# Substitutions in a minibinder against an SGNH/GDSL hydrolase

The target is an SGNH/GDSL hydrolase family protein from Cupriavidus gilardii.

Target sequence: MLVSLATAFVVASSGCGGGGGGDDAPAPAPATPQEAPKHVVIDAEGDSTMWGFQTIDGKGTQTAHNPPAIVQATLQDRYGPTVTVLNHAIPSMTIINRMEGTGAYSQTYSQELASTTTHVVVVNFALNDTNNMPNESPQLYREYLERFVDESQRAGRIVVLEEPNPTKSDDFNQYVALYVQAMNEVAYARNIPIVRQFHYIQTLPNWKALLIDTEHPTDELYRIKAARQVEVLDPIVRALL

Starting binder sequence: MKELMKFFISLYDSGRLEELIFFAENPELLKKAGFSEEELELLAELIELYEEGDIEFSDFGEVVEEFRKVLKE

Here is the predicted structure of the unmutated complex.
């Protein structure tokens, strides 16, 4: 019955999608003022845990306390309104999706870089990549992450990596650790700043209670993650101002 | 249609029911990515069957197996 519905839908769905083609442009870079800009624009790339996903009353929502929002508020408090953070994270996405423009992306990363201007990118992909392990080994993940770094740097962006938060599943975390190791190897080999989260969060008292479900943070954990992002981003932003 | 099948398989395999529901309830995000109305309607119907209690999340396994067959080349 359920398979019959899906099969019938696939077979009967031979029409073309005439509406809303994939011609949407990426979000434009913030317009620069006419005067000498001391703007620093930070692009936040990642999955649901950068986006700020939480299930509230059975609905997926974006918490107002997502890491990009907290980072922006903190850095604007320190340096003024010319420091901005764009939340370009999308729930459920992998580094492969981001680079190839698949899943919920409408453009490849290369295409988006050609049409946007940002100074810093902070990137956190690992949890969905770990779930994709049969098709995305830690080695393939590393290769795509290196492409992300190369393309970002060629576009003039300073790259900051961020480790994922741990999940409530000890078994899943052992696989996540392989992707965290790959990310750390990239950071070391390329001399890229990295926001360490995975092991650190596991040292916090009762840290599993800081997750609202298996993998998504409470507001408290989002604040902890954002504070650590600020620790790494602050000297970078200061140097660009 | 194949892009929806890949998307659904990925979220089912990861056990991410909440994110499947999220995208079904926020179809504009997938429209922006180029998903067709037919693809969005299929996702909405599958999630509606689940939310009405007609099926359980694990019952999507049969749908995923059919999607895998279609994607195998």
């Amino acid at each position: 019955m359920l398979v019959s519905l899906a099969t019938a839908f696939v077979v009967a769905s031979s029409g073309c999608g005439g509406g809303g083609g994939g011609d949407d442009a990426p979000a434009p870079a913030p317009a620069t003022p006419q005067e000498a800009p001391k703007h620093v624009v930070i692009d936040a790339e990642g999955d649901s845990t950068m986006w700020g996903f939480q299930t509230i009353d059975g609905k997926g929502t974006q918490t107002a306390h997502n890491p990009p929002a907290i980072v922006q508020a903190t850095l604007q408090d320190r340096y003024g309104p010319t420091v901005t953070v764009l939340n370009h994270a999308i729930p459920s996405m992998t580094i492969i999706n981001r680079m190839e423009g698949t899943g919920a992306y409408s453009q490849t990363y290369s295409q988006e870089l050609a049409s946007t201007t940002t100074h810093v990118v902070v990137v956190n992909f690992a949890l969905n990549d770990t779930n994709n392990m049969p098709n995305e080994s830690p080695q393939l993940y590393r290769e795509y992450l290196e492409r992300f770094v190369d393309e970002s740097q060629r576009a003039g962006r300073i790259v900051v990596l961020e480790e994922p938060n741990p999940t409530k599943s000890d078994d899943f975390n052992q696989y996540v650790a392989l992707y965290v190791q790959a990310m750390n190897e990239v950071a070391y080999a390329r001399n890229i700043p990295i926001v360490r989260q995975f092991h650190y969060i596991q040292t916090l008292p009762n840290w599993k209670a800081l997750l609202i479900d298996t993998e998504h943070p409470t507001d408290e954990l989002y604040r902890i993650k954002a504070a650590r992002q600020v620790e790494v981003l602050d000297p970078i932003v200061r140097a660009l101002l | 249609m194949k892009e929806l099948m890949k998307f659904f398989i990925s979220l089912y395999d990861s056990g991410r029911l909440e994110e499947l529901i999220f995208f079904a309830e926020n179809p504009e995000l997938l429209k922006k990515a180029g998903f067709s109305e037919e693809e969005l309607e299929l996702l909405a119907e599958l999630i509606e069957l689940y939310e009405e209690g007609d099926i359980e999340f694990s019952d999507f396994g049969e749908v995923v197996e059919e999607f895998r067959k279609v994607l195998k080349e």

All structures and effects described here come from calculation, not from experiment.

## K6E+S58E

Problem: Binder residues Lys6 and Ser58, in helices 1 and 5, make no lasting contact with the target. What happens when both become glutamate?

Solution: Predicted binding is essentially unchanged, plausibly because neither position serves the interface. The mutant cannot be placed reliably on the target, and the starting design remains the current lead.

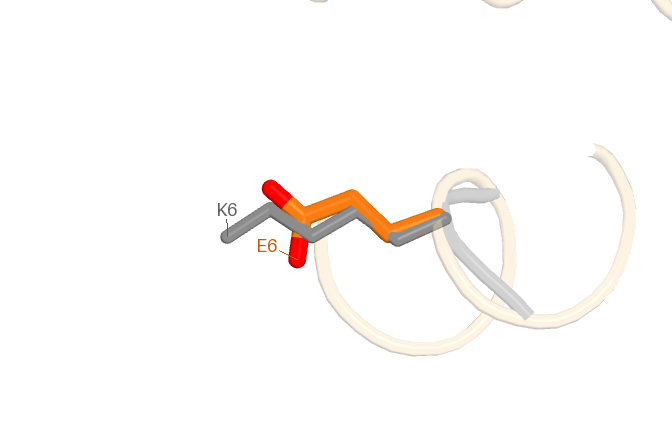
K6E, with no target residue nearby; close-ups show old side chains in gray, new ones in orange and target residues in blue. Dashes in these pictures mark polar contacts in a single prediction; the text counts only contacts that most of the models share.

## L46K+L49I

Problem: Leu46 and Leu49, in binder helix 4, have no regular target partners. How do lysine and isoleucine fare there?

Solution: The mutant ranks worse, with an uncertain binding position. Target contacts do not explain this, though the leucines may support the binder's fold.

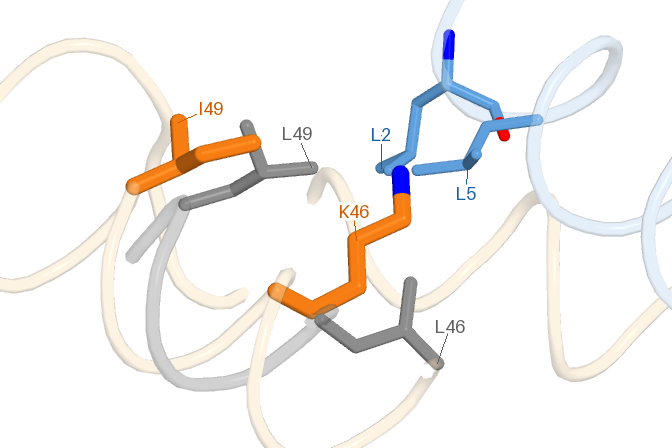
L46K+L49I, with target Leu2 and Leu5.

## E41V+V63A

Problem: The binder's Glu41 (helix 4) and Val63 (helix 5) also lack stable target contacts. What follows from changing them to valine and alanine?

Solution: The result is a predicted loss. No dependable arrangement emerges, and the contacts offer no explanation.

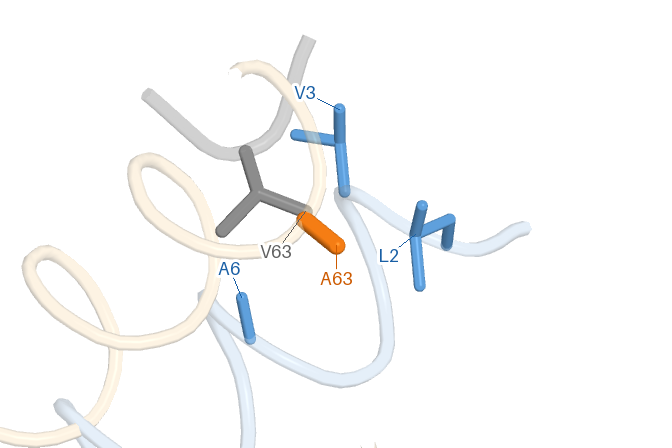
V63A, with target Leu2, Val3 and Ala6.

## F22N

Problem: Phe22, in binder helix 2, rests against target Trp51, Phe53 and Gly60. What does asparagine do here?

Solution: It is disfavored by the calculation, and the docking is uncertain. A small polar amide probably cannot cover this aromatic patch as a phenyl ring does.

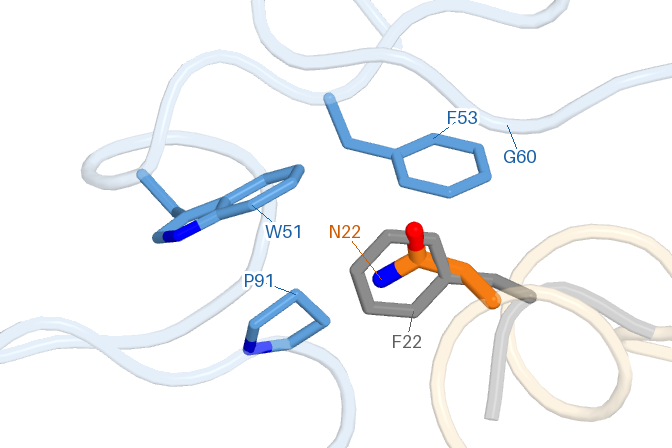
F22N, with target Trp51, Phe53, Gly60 and Pro91.

## E18V

Problem: Glu18, in binder helix 2, only grazes target Phe53 and Thr55. How does valine compare?

Solution: The mutant shows a large predicted gain and becomes the current lead. Val18 nestles against both strand residues, whose ring and methyl group likely suit a compact hydrocarbon better than a carboxylate. Binder Glu25 also gains a salt bridge to target Lys59, while binder Glu19 loses its hydrogen bond and packing with target Ser92.

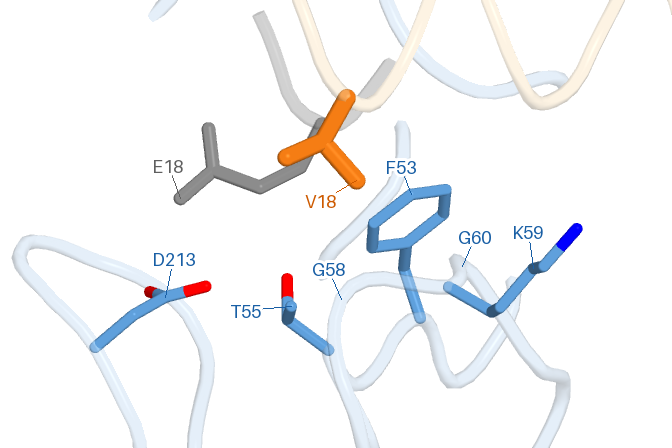
E18V, with target residues including Phe53, Thr55 and Lys59.

## F22L

Problem: Binder Phe22 still lies against target Trp51, Phe53 and Gly60. What if it becomes leucine, another nonpolar residue?

Solution: Predicted binding is sharply reduced, with no trustworthy placement. Hydrophobicity alone seems insufficient, since leucine lacks the broad, flat face of the ring.

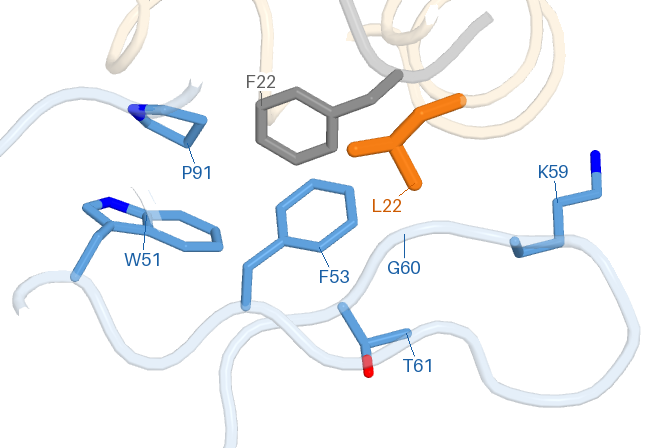
F22L, with target residues including Trp51, Phe53 and Gly60.

## E3K+R16K

Problem: Glu3, in binder helix 1, has no persistent target contact. Arg16, in a binder loop, hydrogen-bonds to target Asn128 and forms a salt bridge with Glu215. What does lysine at both positions do?

Solution: The mutant ranks better and takes over as the current lead. Lys16 keeps both interactions, and Lys3 brushes target Gly103 and Tyr105. Reaching that loop may help, but neither substitution is tested alone.

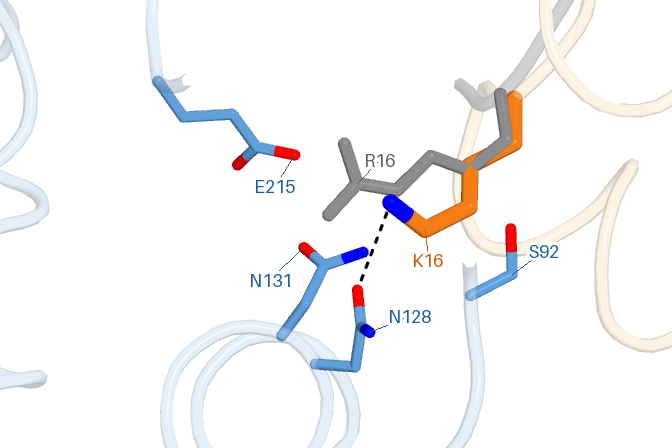
R16K, with target Ser92, Asn128, Asn131 and Glu215.

## F7S

Problem: Phe7, in binder helix 1, sits against target Gly103. How does serine perform?

Solution: The mutant is predicted to bind much more weakly, and its position is unresolved. Glycine leaves backbone exposed for a ring to lie on, and serine is probably too small and polar to substitute.

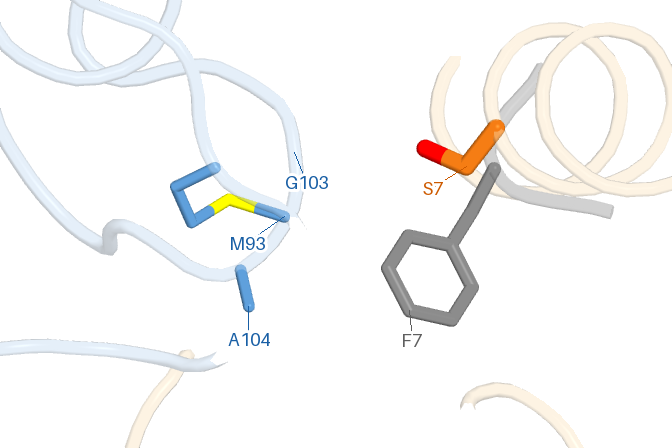
F7S, with target Met93, Gly103 and Ala104.

## F22R+F35Y

Problem: Binder Phe22 covers target Trp51, Phe53 and Gly60, while Phe35, in a binder loop, skims target Gly103. What comes of arginine and tyrosine, respectively?

Solution: The pair ranks far worse and cannot be docked with confidence. A charge on the aromatic patch is a likely cause, though Tyr35 may contribute.

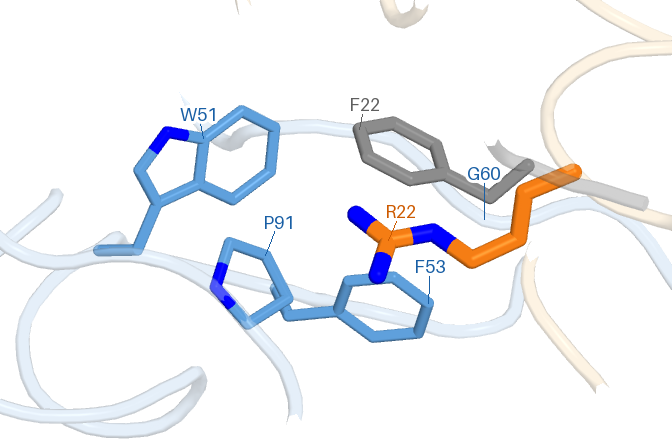
F22R, with target Trp51, Phe53, Gly60 and Pro91.

## F7K

Problem: What if binder Phe7, lying against target Gly103, becomes the long, flexible lysine?

Solution: A large predicted loss follows, with no reliable binding geometry. Together with serine, this suggests that the position needs nonpolar bulk rather than length alone.

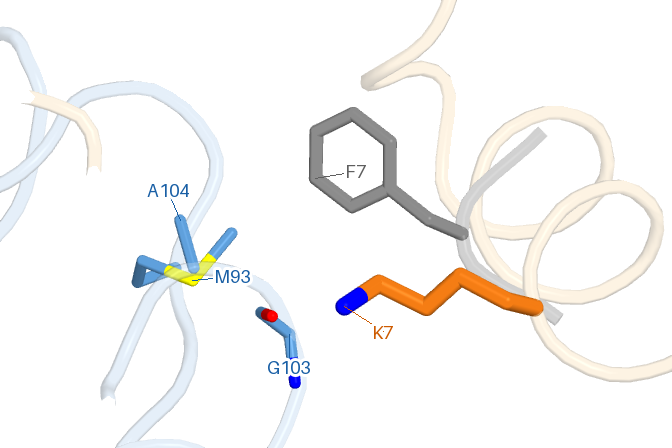
F7K, with target Met93, Gly103 and Ala104.

## F23L+L29Y

Problem: Phe23, in binder helix 2, meets target Ile90, Pro91 and Ala104. Leu29, in helix 3, lightly contacts that same alanine. What happens with leucine at 23 and tyrosine at 29?

Solution: The calculation strongly disfavors the mutant and leaves its placement in doubt. Leucine may underfill the nonpolar patch, or tyrosine may crowd it; the two effects cannot be separated.

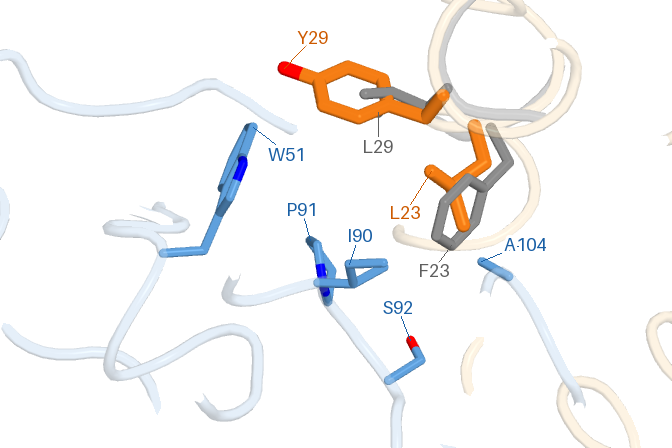
F23L+L29Y, with target residues including Ile90, Pro91 and Ala104.

## A33G

Problem: Ala33, in binder helix 3, presses against target Ala104 and Tyr105. What does removing its methyl group do?

Solution: Predicted binding is improved, making this the current lead. Gly33 only brushes target Ala104, Tyr105 and Ser106, but binder Lys3 now hydrogen-bonds to the backbone of target Gly103 and Tyr105, and the backbone of binder Lys32 bonds to target Ser106. Losing the methyl may let this loop settle into a better fit.

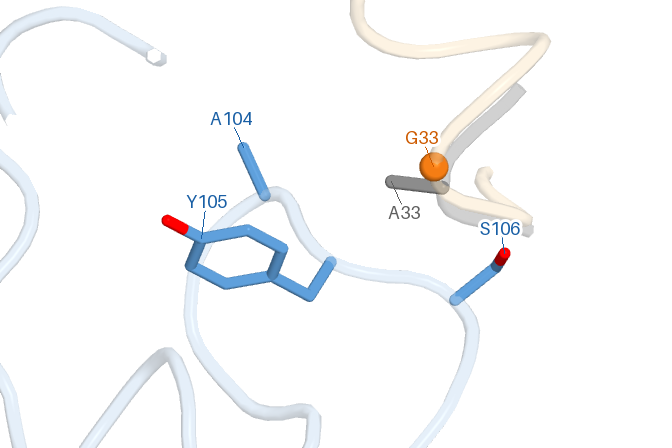
A33G, with target Ala104, Tyr105 and Ser106.

## E19M+F22E

Problem: Glu19, in binder helix 2, contacts target Phe53 and lies near the like-charged target Glu215. Binder Phe22 covers the Trp51 and Phe53 patch on the target. How do methionine at 19 and glutamate at 22 fare?

Solution: The mutant ranks much worse, without a credible docked model. Any relief of charge repulsion is probably outweighed by losing the Phe22 ring, so Met19 itself cannot be judged.

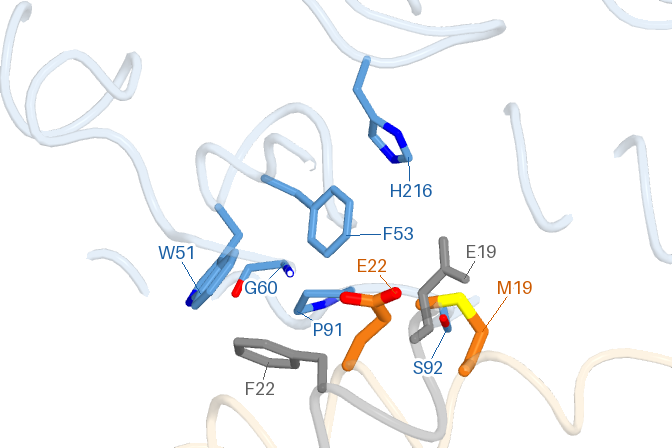
E19M+F22E, with target residues including Trp51, Phe53 and His216.

## K32L+F35Q

Problem: Lys32, in binder helix 3, hydrogen-bonds through its backbone to target Ser106, and binder Phe35 grazes target Gly103 and Ala104. What do leucine and glutamine change?

Solution: Predicted binding is greatly reduced, and the binder shifts. Leu32 meets target His88, and Gln35 hydrogen-bonds to the backbone of target Ala104. Binder Lys3 trades its bonds to target Gly103 and Tyr105 for one to the Gly101 backbone. Binder Phe7 and Phe22 pick up target Met93 and Pro91, respectively, while binder Lys16 leaves target Ser92. The new contacts apparently do not make up for those lost.

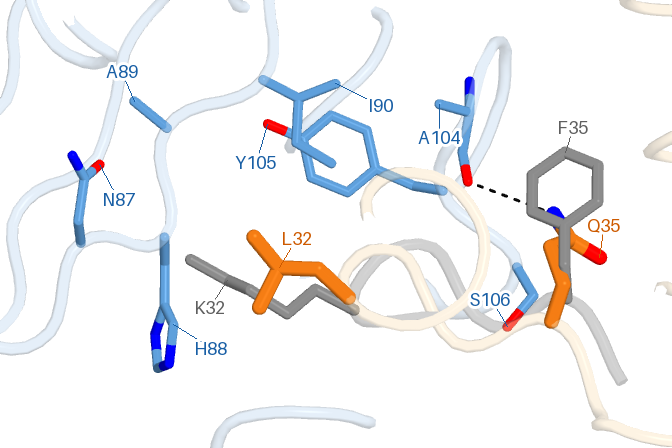
K32L+F35Q, with target residues including His88, Ala104 and Ser106.

## L11K+E51T

Problem: Leu11, in binder helix 1, leans on target Ser92, and Glu51, in helix 4, forms a salt bridge with target Lys59. What is the effect of lysine at 11 and threonine at 51?

Solution: There is a large predicted loss, and the complex is poorly defined. Charging a nonpolar contact or removing the salt bridge could each be responsible.

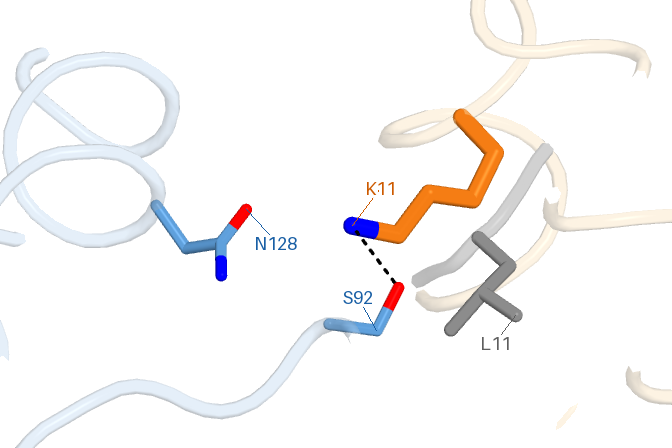
L11K, with target Ser92 and Asn128.

## K3W

Problem: Binder Lys3 hydrogen-bonds to the backbone of target Gly103 and Tyr105. How does tryptophan compare?

Solution: The mutant is predicted to bind far more weakly, in no well-defined position. A rigid indole probably cannot reach both backbone carbonyls as lysine's flexible, amine-tipped chain can.

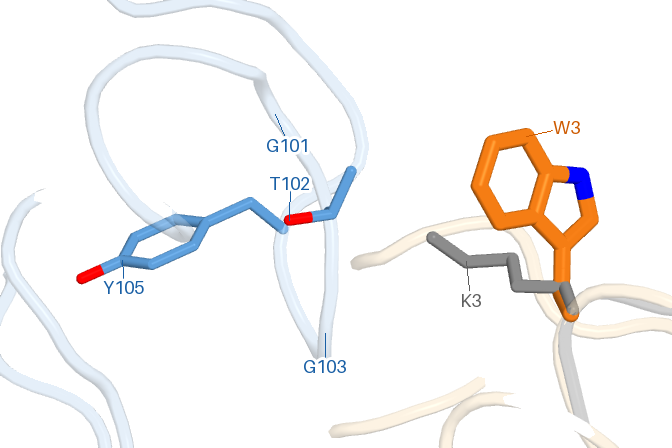
K3W, with target Gly101, Thr102, Gly103 and Tyr105.

## F22H+L29A

Problem: Binder Phe22 contacts target Trp51, Phe53 and Gly60, and binder Leu29 now rests on that tryptophan too. What happens with histidine and alanine in their places?

Solution: The calculation heavily disfavors the pair and yields no dependable placement. Histidine is aromatic but smaller and more polar, and alanine is short, so both may leave target Trp51 less covered.

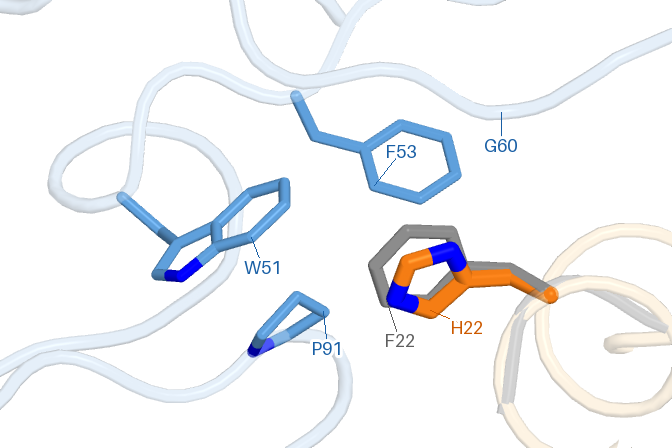
F22H, with target Trp51, Phe53, Gly60 and Pro91.

## E25L+K32A

Problem: Glu25, in binder helix 2, forms a salt bridge with target Lys59, and the backbone of binder Lys32 bonds to target Ser106. What follows from leucine at 25 and alanine at 32?

Solution: The mutant ranks worse. Leu25 finds no lasting partner, and Ala32 only skims target Ser106. Losing either polar interaction could account for the drop.

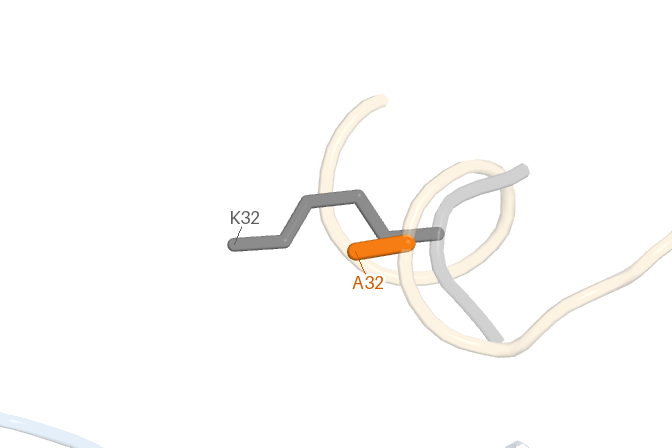
K32A, with no target residue close enough to be drawn.

## What this target wants from a binder

The best design carries E3K+R16K+E18V+A33G. It ranks far better than the starting binder, and its interface is predicted with confidence.

Final binder sequence: MKKLMKFFISLYDSGKLVELIFFAENPELLKKGGFSEEELELLAELIELYEEGDIEFSDFGEVVEEFRKVLKE

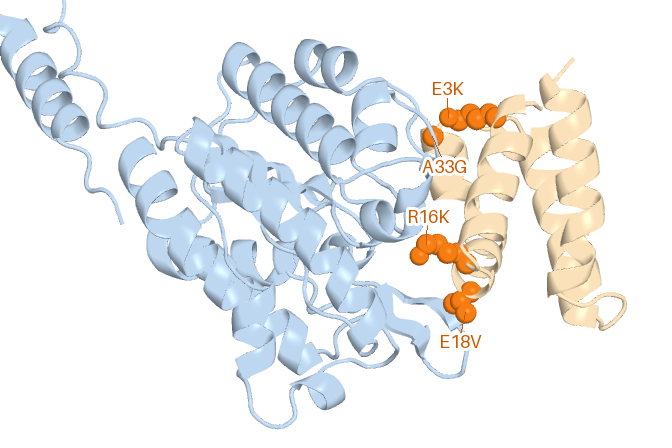
The final complex, with the target in pale blue, the binder in pale orange and the substituted side chains as orange spheres.

The predictions favor a nonpolar center. Binder Phe22 covers target Trp51, Phe53 and Gly60, Val18 adds a compact contact with Phe53, and Phe7 lies on Gly103. Binder Phe23 (on target Ile90 and Pro91), Leu29 (on Trp51) and Leu11 (on Ser92) also appear worth keeping, although each is changed only in a double mutant.

Around that center, the calculations favor polar partners: binder Lys3 for the target backbone at Gly103 and Tyr105, a positive residue at binder position 16 for target Asn128 and Glu215, and binder Glu25 and Glu51 for target Lys59. Glycine at binder position 33 seems to help the Lys32 backbone reach target Ser106.

They disfavor every tested replacement of binder Phe7 or Phe22, tryptophan at position 3, and the double mutants that remove a salt bridge to target Lys59. Even substitutions at binder positions without target contacts can bring a predicted loss.